Side-chain changes in a minibinder against an FCD domain-containing protein

The target, an FCD domain-containing protein: MMVRARASQAGYPSRNLHGQIVHAIGRQILRGDLRPGEPVPVQRDLPASRTALREAIKVLAAKGLVETRPKTGTRVRTREAWNLLDPDVLAWRQAGAPPRPFLRSLTEVRNIIEPAAAALAAKRARAADIAAIERAYRDMEAAMPTEAVADVTPFVEADTRFHAAILQAGGNDILEQMSRVVYAALRVSLEATSRIPGSARASLPRHRAVLDAIRARKPRRAAEAMQRLVHRIARKVDVIPRRVGRGNLRHVETKDTKSKRRNDSTVKPRPTSS

The starting binder, 65 residues long: MTIEEDFERAARDLSYEQFGSFLRRLAEYVRSLAQSPEAEGMTREEFQARIVAEMYKIAEEERAK

Structure prediction before any mutation:
């Protein structure tokens, strides 16, 4: 049996320059602004760097969207090559948040699989599995958003790793693949709930209860703790408006972009906690 | 073929509605199989093969809607 390296359950990060380029080009491709066979253009809205562009092209190539050839440069691939289940590709296909019925389906999937995965982890986790779950929990603690540090992305990434580590400890590869897609599609909703003041902090005891039950080798307790955690998250996701990206598009949002606004205008912190 | 490749192949071209239903049905099948008496005698490979077969069946049924 081959040990797989763990990959992020969330989509590709967007905070650095090459991540910004990845998302800009990915959206252009999926909207149809860049068609198969067309060269990838210079991105006017972002500072250009040869290194950052090269790194972004590697990421887009790994998603099947582009290819680079020595004589013709980098061009958009045919639709048949695109990884349409890639978390970022899914997000780019939808110009806004996924439809509410789809989000409900995703939270139902979590309710079905994550309690069972926690019980299996309590039975099956090896010391390294438990260490990975505990490390993700400690990362959540370290990344706790505050009034002074409002960026919730590190907390959501750690939370995603916590759940992914539990699924891996349960030993079911299909559930791991399902979880990758579920978390990628829910990413923006989870960030919105985490921006609610106090919400992320209030969620820590529920995560700790799952970790403690797994460490104690109590499958029923682990399943029950996870059920409570996932049920509370599902209720928050169901009531949050779904204007991804556009909710952050403010008239003054990013004065350093010339023609396009991201992340925007009408989205407010939600009155829910996770 | 890897699990990732099977999953992508099975779910290719599903709409959001079909894909949400596909995921829910697959999750229910996996939970049900894991709880069944049959599972006690299954190797990990046998368990996975059953799930992959059902995954393709569910995907085809969703496309037919």
């Amino acid at each position: 049996m081959m040990v797989r390296a763990r990959a992020s359950q969330a989509g590709y990060p967007s905070r650095n320059l090459h991540g910004q380029i990845v998302h800009a080009i990915g959206r252009q491709i999926l909207r149809g602004d860049l068609r198969p066979g067309e060269p990838v253009p210079v991105q006017r809205d972002l500072p250009a760097s040869r290194t950052a562009l090269r790194e972004a092209i590697k990421v887009l190539a790994a998603k099947g969207l582009v290819e680079t050839r020595p004589k013709t440069g980098t061009r958009v691939r045919t639709r048949e090559a695109w990884n349409l289940l890639d978390p970022d590709v899914l997000a780019w296909r939808q110009a806004g948040a996924p439809p509410r019925p789809f989000l409900r389906s995703l939270t139902e999937v979590r309710n079905i699989i994550e309690p069972a995965a926690a019980a299996l982890a309590a039975k099956r986790a090896r010391a390294a599995d438990i260490a990975a779950i505990e490390r993700a929990y400690r990362d959540m603690e370290a990344a706790m958003p505050t009034e002074a540090v409002a960026d919730v992305t590190p907390f959501v990434e750690a939370d995603t790793r916590f759940h992914a580590a539990i699924l891996q400890a349960g030993g079911n590869d299909i559930l791991e693949q399902m979880s990758r897609v579920v978390y990628a599609a829910l990413r923006v909703s989870l960030e919105a709930t985490s921006r609610i003041p106090g919400s992320a902090r209030a969620s820590l005891p529920r995560h700790r209860a799952v970790l403690d039950a797994i460490r104690a080798r109590k499958p029923r307790r682990a399943a029950e703790a996870m059920q409570r955690l996932v049920h509370r998250i599902a209720r928050k996701v169901d009531v949050i408006p779904r204007r991804v990206g556009r909710g952050n598009l403010r008239h003054v949002e990013t004065k350093d972009t010339k023609s396009k606004r991201r992340n925007d205008s009408t989205v407010k912190p939600r009155p829910t906690s996770s | 073929m890897t699990i990732e490749e099977d999953f992508e192949r099975a779910a290719r071209d599903l709409s959001y509605e079909q894909f949400g239903s596909f995921l829910r049905r697959l999750a229910e099948y996996v939970r049900s199989l894991a709880q069944s008496p049959e599972a006690e005698g299954m190797t990990r490979e046998e368990f996975q093969a059953r799930i992959v077969a059902e995954m393709y069946k569910i995907a085809e049924e969703e496309r037919a809607k």

The site is mostly helical and largely nonpolar. Binder helix 1 sets I3 and F7 against the target stretch from I174 to V181, while helix 2 runs from target F102 past M178 to I112 and L175. Helix 4 brings binder I51 against target I174.

All structures and binding effects described here come from computation, not experiment. Each variant is built on the template, meaning the best design so far.

The first variant is E8->H, at a helix 1 glutamate that only grazes target W82, L84 and L85. Carrying it, the binder is predicted to bind about as well as the template. The histidine rests against target N83 and L84, but this closer contact brings no clear benefit, and E8 stays.

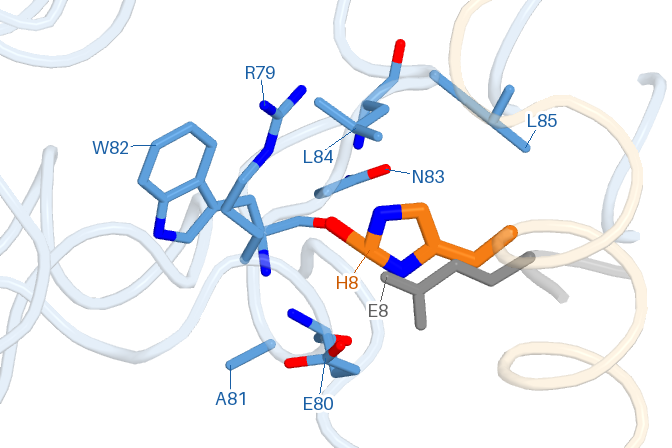
E8->H beside target N83, L84 and L85, with the old side chain gray, the new one orange and target residues blue. The close-ups each come from a single predicted structure, whose polar contacts are dashed; the discussion ignores those that don't recur across predictions.

E8->Q replaces the same loosely placed glutamate with its neutral amide. The modelled outcome is essentially no change. Glutamine hydrogen bonds to the backbone of target W82 and touches N83. A bond like this may do little more than replace one with water, and the change is not kept.

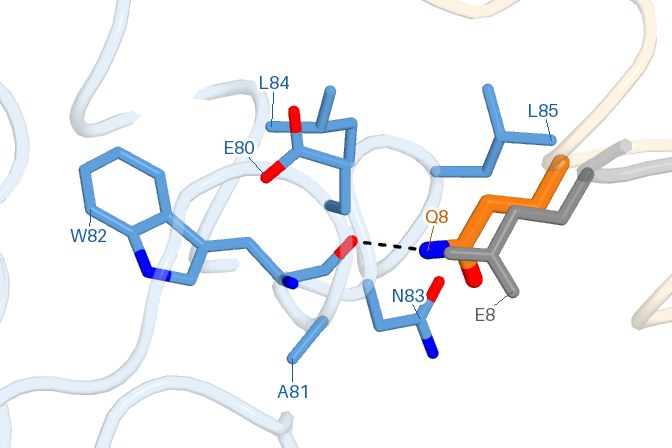
E8->Q with target W82, N83, L84 and L85.

L23->W enlarges a helix 2 leucine that lightly brushes target L106, V109 and M178. The computed verdict is a loss. No reliable bound arrangement emerges, so there are no contacts to explain the result, and the leucine remains.

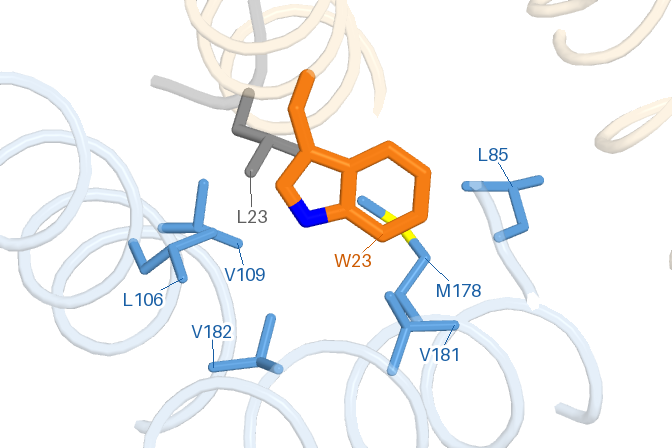
L23->W with target L106, V109, M178 and V181.

A34->I/Q48->N alters a helix 2 alanine with no consistent target contact and a helix 4 glutamine that just reaches target D173. Predicted binding moves sharply upward, and the pair enters the template. The binder shifts, I34 meets target L120, N48 hydrogen bonds to target D173, and binder V30 gains target I174. The isoleucine plausibly extends the nonpolar interface while the shorter amide suits the aspartate, but neither change can be credited alone.

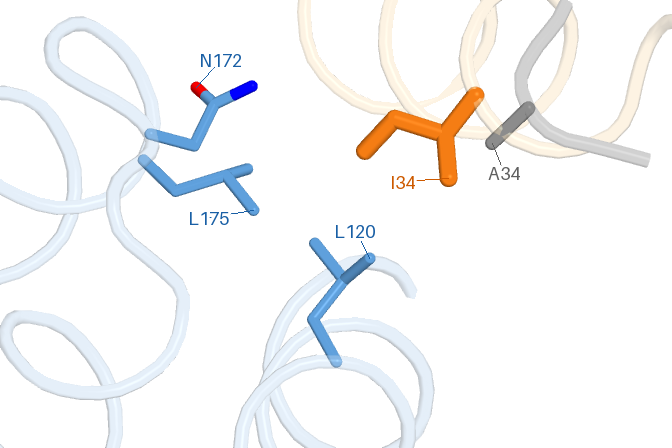
A34->I with target L120, N172 and L175.

L23->W is now made on this template, where the leucine again skims target L106, V109 and M178. With it, the predicted verdict is a large impairment, and it is dropped. Tryptophan reaches target V109, M178 and V181, and the binder shifts, gaining contacts with target I113 and D173. However, binder F19 loses target V181, V30 loses target I174, and the N48 hydrogen bond breaks. The indole probably finds room only by displacing the rest of the interface.

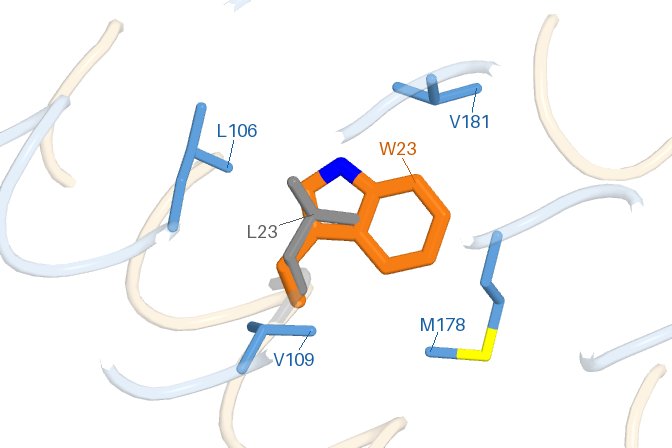
L23->W among target L106, V109, M178 and V181.

R12->T/I51->W replaces a loop arginine that touches target E80 and hydrogen bonds to its backbone, along with the isoleucine lying against target I174. If both are introduced, binding is expected to weaken greatly. T12 has no lasting partner, and W51 lies against target Q177, M178 and V181 in a different binding arrangement. Bulk at 51, the lost arginine bond or both could be responsible, and neither change is kept.

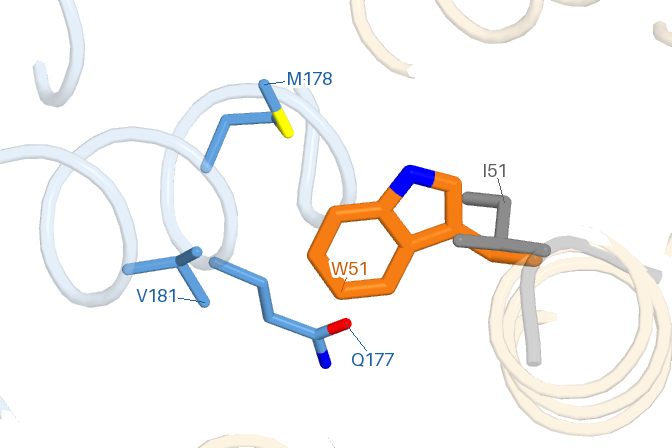
I51->W with target Q177, M178 and V181, the old binder overlaid on the new pose.

R31->V shortens a helix 2 arginine that leans on target I112. With valine, the binder is improved in predicted binding and becomes the template. V31 contacts target I112, I113 and A116, a nonpolar patch that likely suits a compact hydrocarbon better than a long charged side chain. Elsewhere, binder Y16 trades target Q94 for R93, and the gain comes despite N48 losing its bond to target D173.

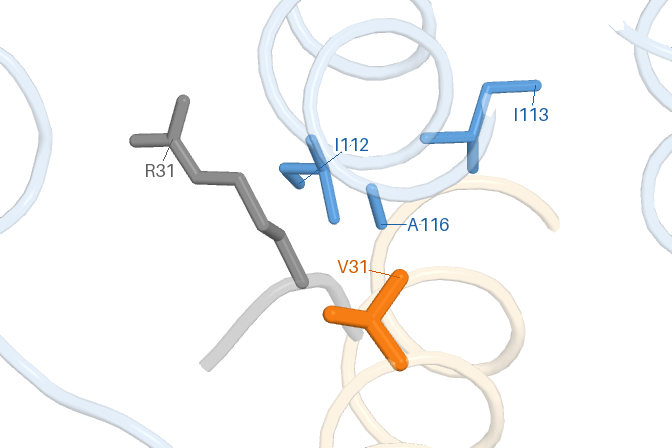
R31->V with target I112, I113 and A116.

R25->S removes another helix 2 arginine, this one without a regular target partner. The computed outcome is about the same binding. Serine also stays clear of the target, which probably explains the indifference. Neighbouring binder R24 gains a salt bridge to target E108 without evident benefit, and R25 is retained.

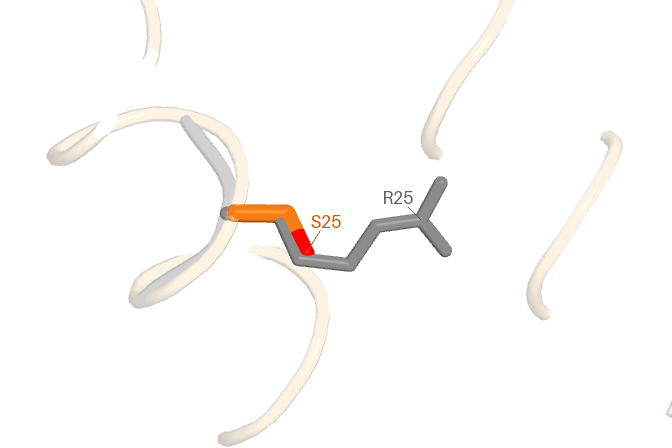
R25->S with the old binder overlaid on the new pose and no target residue near enough to draw.

F7->L/G20->A changes a helix 1 ring seated against target I174, Q177, M178 and V181, and a helix 2 glycine in faint contact with target F102 and S105. The predicted verdict is a loss, so the template stands. L7 keeps only target Q177, while A20 meets target F102. Binder L14 and Y16 gain hydrogen bonds to target R93, but binder E4, A11 and L26 lose target R180, L85 and I174, respectively. Looser packing along helix 1 may contribute, though this variant cannot separate the two changes.

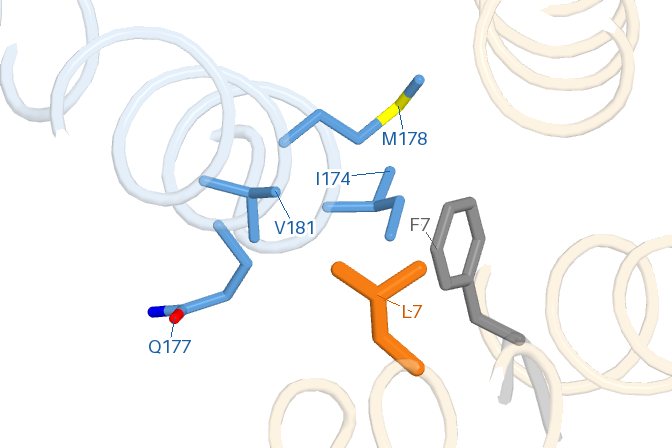
F7->L with target I174, Q177, M178 and V181.

I51->A trims the helix 4 isoleucine that touches target I174. Modelled binding moves upward, and the change is carried forward. Alanine still reaches target I174 as the binder shifts. N48 regains its bond to target D173 and binder R24 pairs with target E108, while binder E4, F7 and A11 give up target R180, I174 and L85, respectively. A small side chain here seems to let the binder settle more favorably.

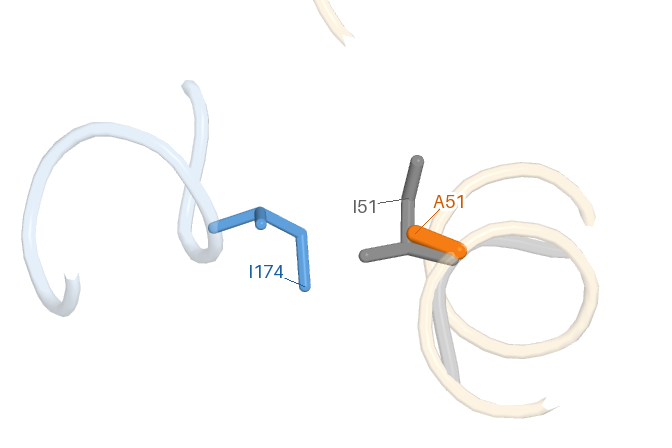
I51->A with target I174, the old binder overlaid on the new pose.

Y16->Q replaces the helix 2 tyrosine lying across target P98, P99 and F102. With it, the expected verdict is no real change, and tyrosine stays. Glutamine keeps target P99 and F102 and hydrogen bonds to Q94, perhaps making up for the lost ring.

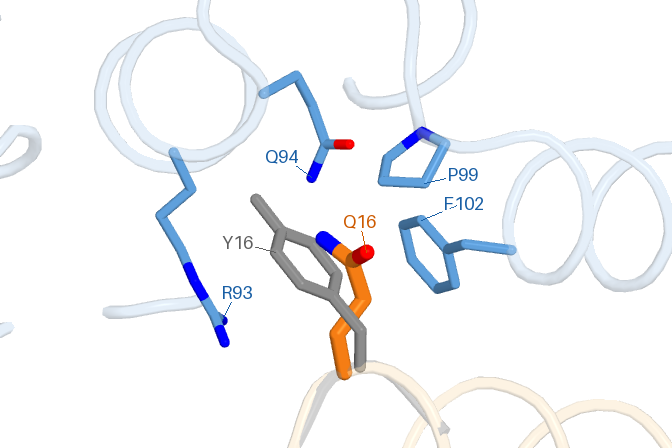
Y16->Q with target Q94, P99 and F102, the old binder overlaid on the new pose.

Y16->R/L26->M changes that tyrosine together with a helix 2 leucine resting on target M178. If both are introduced, binding is predicted to stay about the same. R16 touches target P99 and F102, and M26 keeps target M178. Both flexible side chains apparently supply enough nonpolar surface to stand in, but neither is adopted.

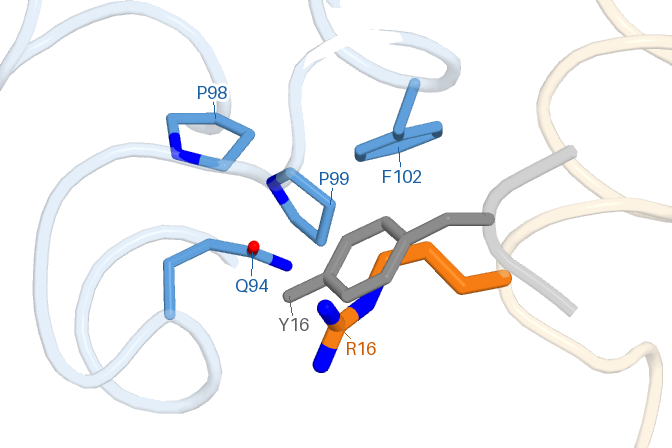
Y16->R with target Q94, P98, P99 and F102.

F7->L is made alone, on a template whose phenylalanine contacts target L85, Q177, M178 and V181. Carrying it, the binder is about unchanged in computed binding, and F7 stays. The binder shifts, leaving leucine in only glancing contact with target L85, Q177 and V181. The contacts do not explain this tolerance. Because the template has since changed, the earlier paired loss cannot simply be assigned to G20->A.

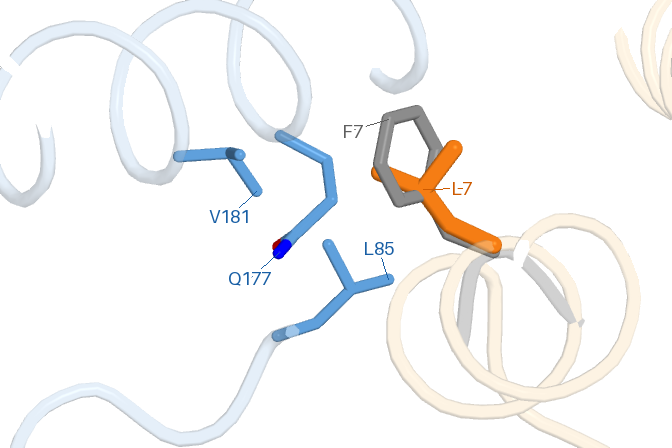
F7->L with target L85, Q177 and V181, the old binder overlaid on the new pose.

E4->D shortens a helix 1 glutamate that forms a salt bridge with target R6 and touches Q177. The predicted outcome is no appreciable change. Aspartate gives up the bridge but stays against target Q177 and hydrogen bonds to it, possibly an even exchange. The template keeps E4.

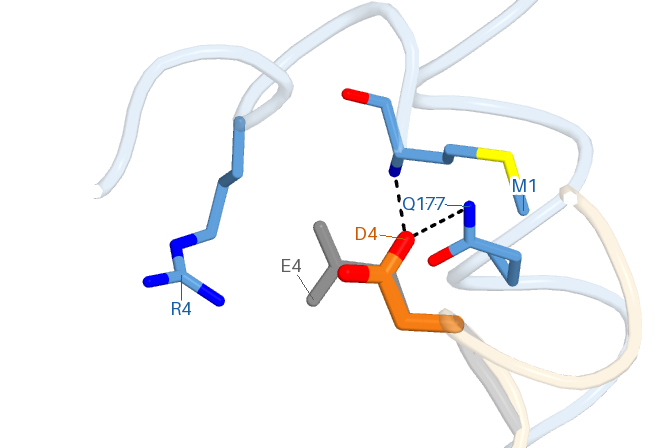
E4->D with target M1, R4 and Q177, the old binder overlaid on the new pose.

L23->F puts a single ring in place of the leucine that hardly reaches target L106, V109 and M178. The modelled verdict is neutral, and L23 stays. Phenylalanine engages those residues plus target V181 and V182, and a shift brings binder F47 onto target I174. It seems easier to accommodate than tryptophan, although the templates differ, and the cost of shifting may cancel the added packing.

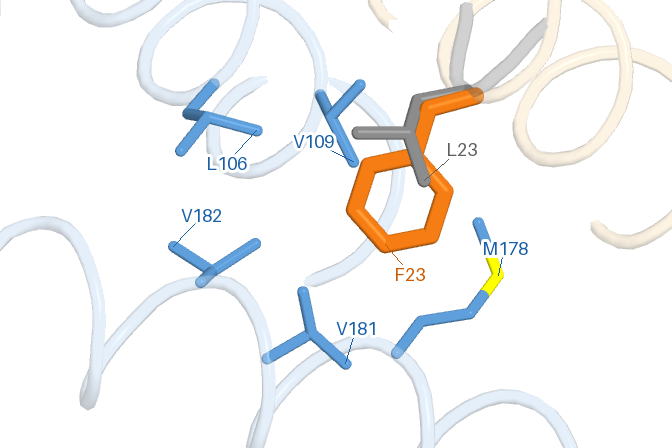
L23->F with target L106, V109, M178, V181 and V182, the old binder overlaid on the new pose.

Y16->E/G20->A replaces the tyrosine on target P98, P99 and F102 and the glycine close to target F102 and S105. Predicted binding moves neither clearly up nor down, leaving the template as it is. E16 hydrogen bonds to target Q94, and both new residues touch target F102. Binder A11 recovers target L85 while R24 loses its bridge to target E108, so gains and losses may balance.

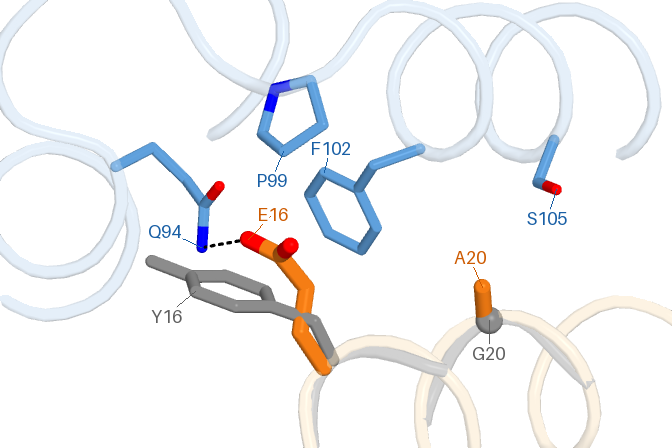
Y16->E/G20->A with target Q94, P99, F102 and S105, the old binder overlaid on the new pose.

F19->N exchanges a helix 2 ring that contacts target F102 and V181 for a small amide. With it, the computed verdict is little or no change, and F19 is retained. Asparagine only skirts target L85 and F102, and the contacts leave unexplained why losing the ring costs so little.

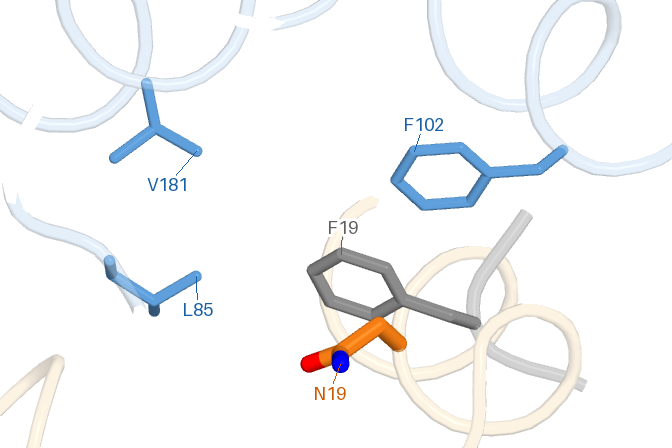
F19->N with target L85, F102 and V181.

The best design overall carries R31->V/A34->I/Q48->N/I51->A and is predicted to bind far better than the start: MTIEEDFERAARDLSYEQFGSFLRRLAEYVVSLIQSPEAEGMTREEFNARAVAEMYKIAEEERAK

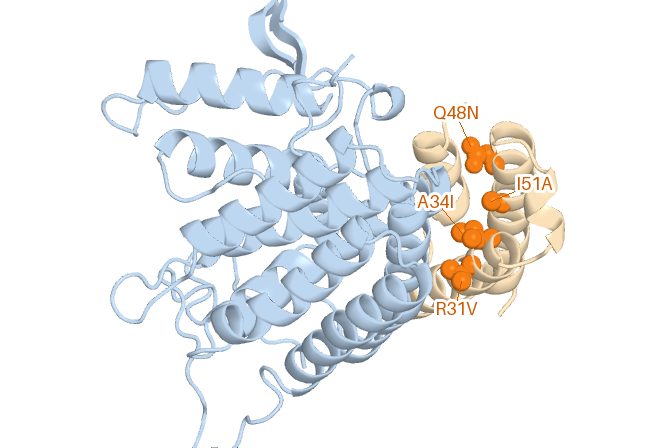
The final complex, with the target pale blue, the binder pale orange and side chains that differ from the start as orange spheres.

The predictions favor a binder that fits closely along helices 2 and 4. Helix 2 does best with branched nonpolar side chains: V31 against target I112, I113 and A116, and I34 against target L120 and L175. Helix 4 does best with a small residue at 51 over target I174 and a short hydrogen bond donor at 48 facing target D173, although I34 and N48 are supported only as a pair.

Binder F7, Y16 and F19 cover the nonpolar surface around target F102 and V181, yet each can be replaced singly in the final design at little predicted cost. New hydrogen bonds from binder positions 4, 8 and 16 bring no clear gain. The predictions disfavor tryptophan at 23 and, on the templates tried, the pairs R12->T/I51->W and F7->L/G20->A. They favor covering this target's nonpolar patches with modest side chains and avoiding bulk that displaces the binder.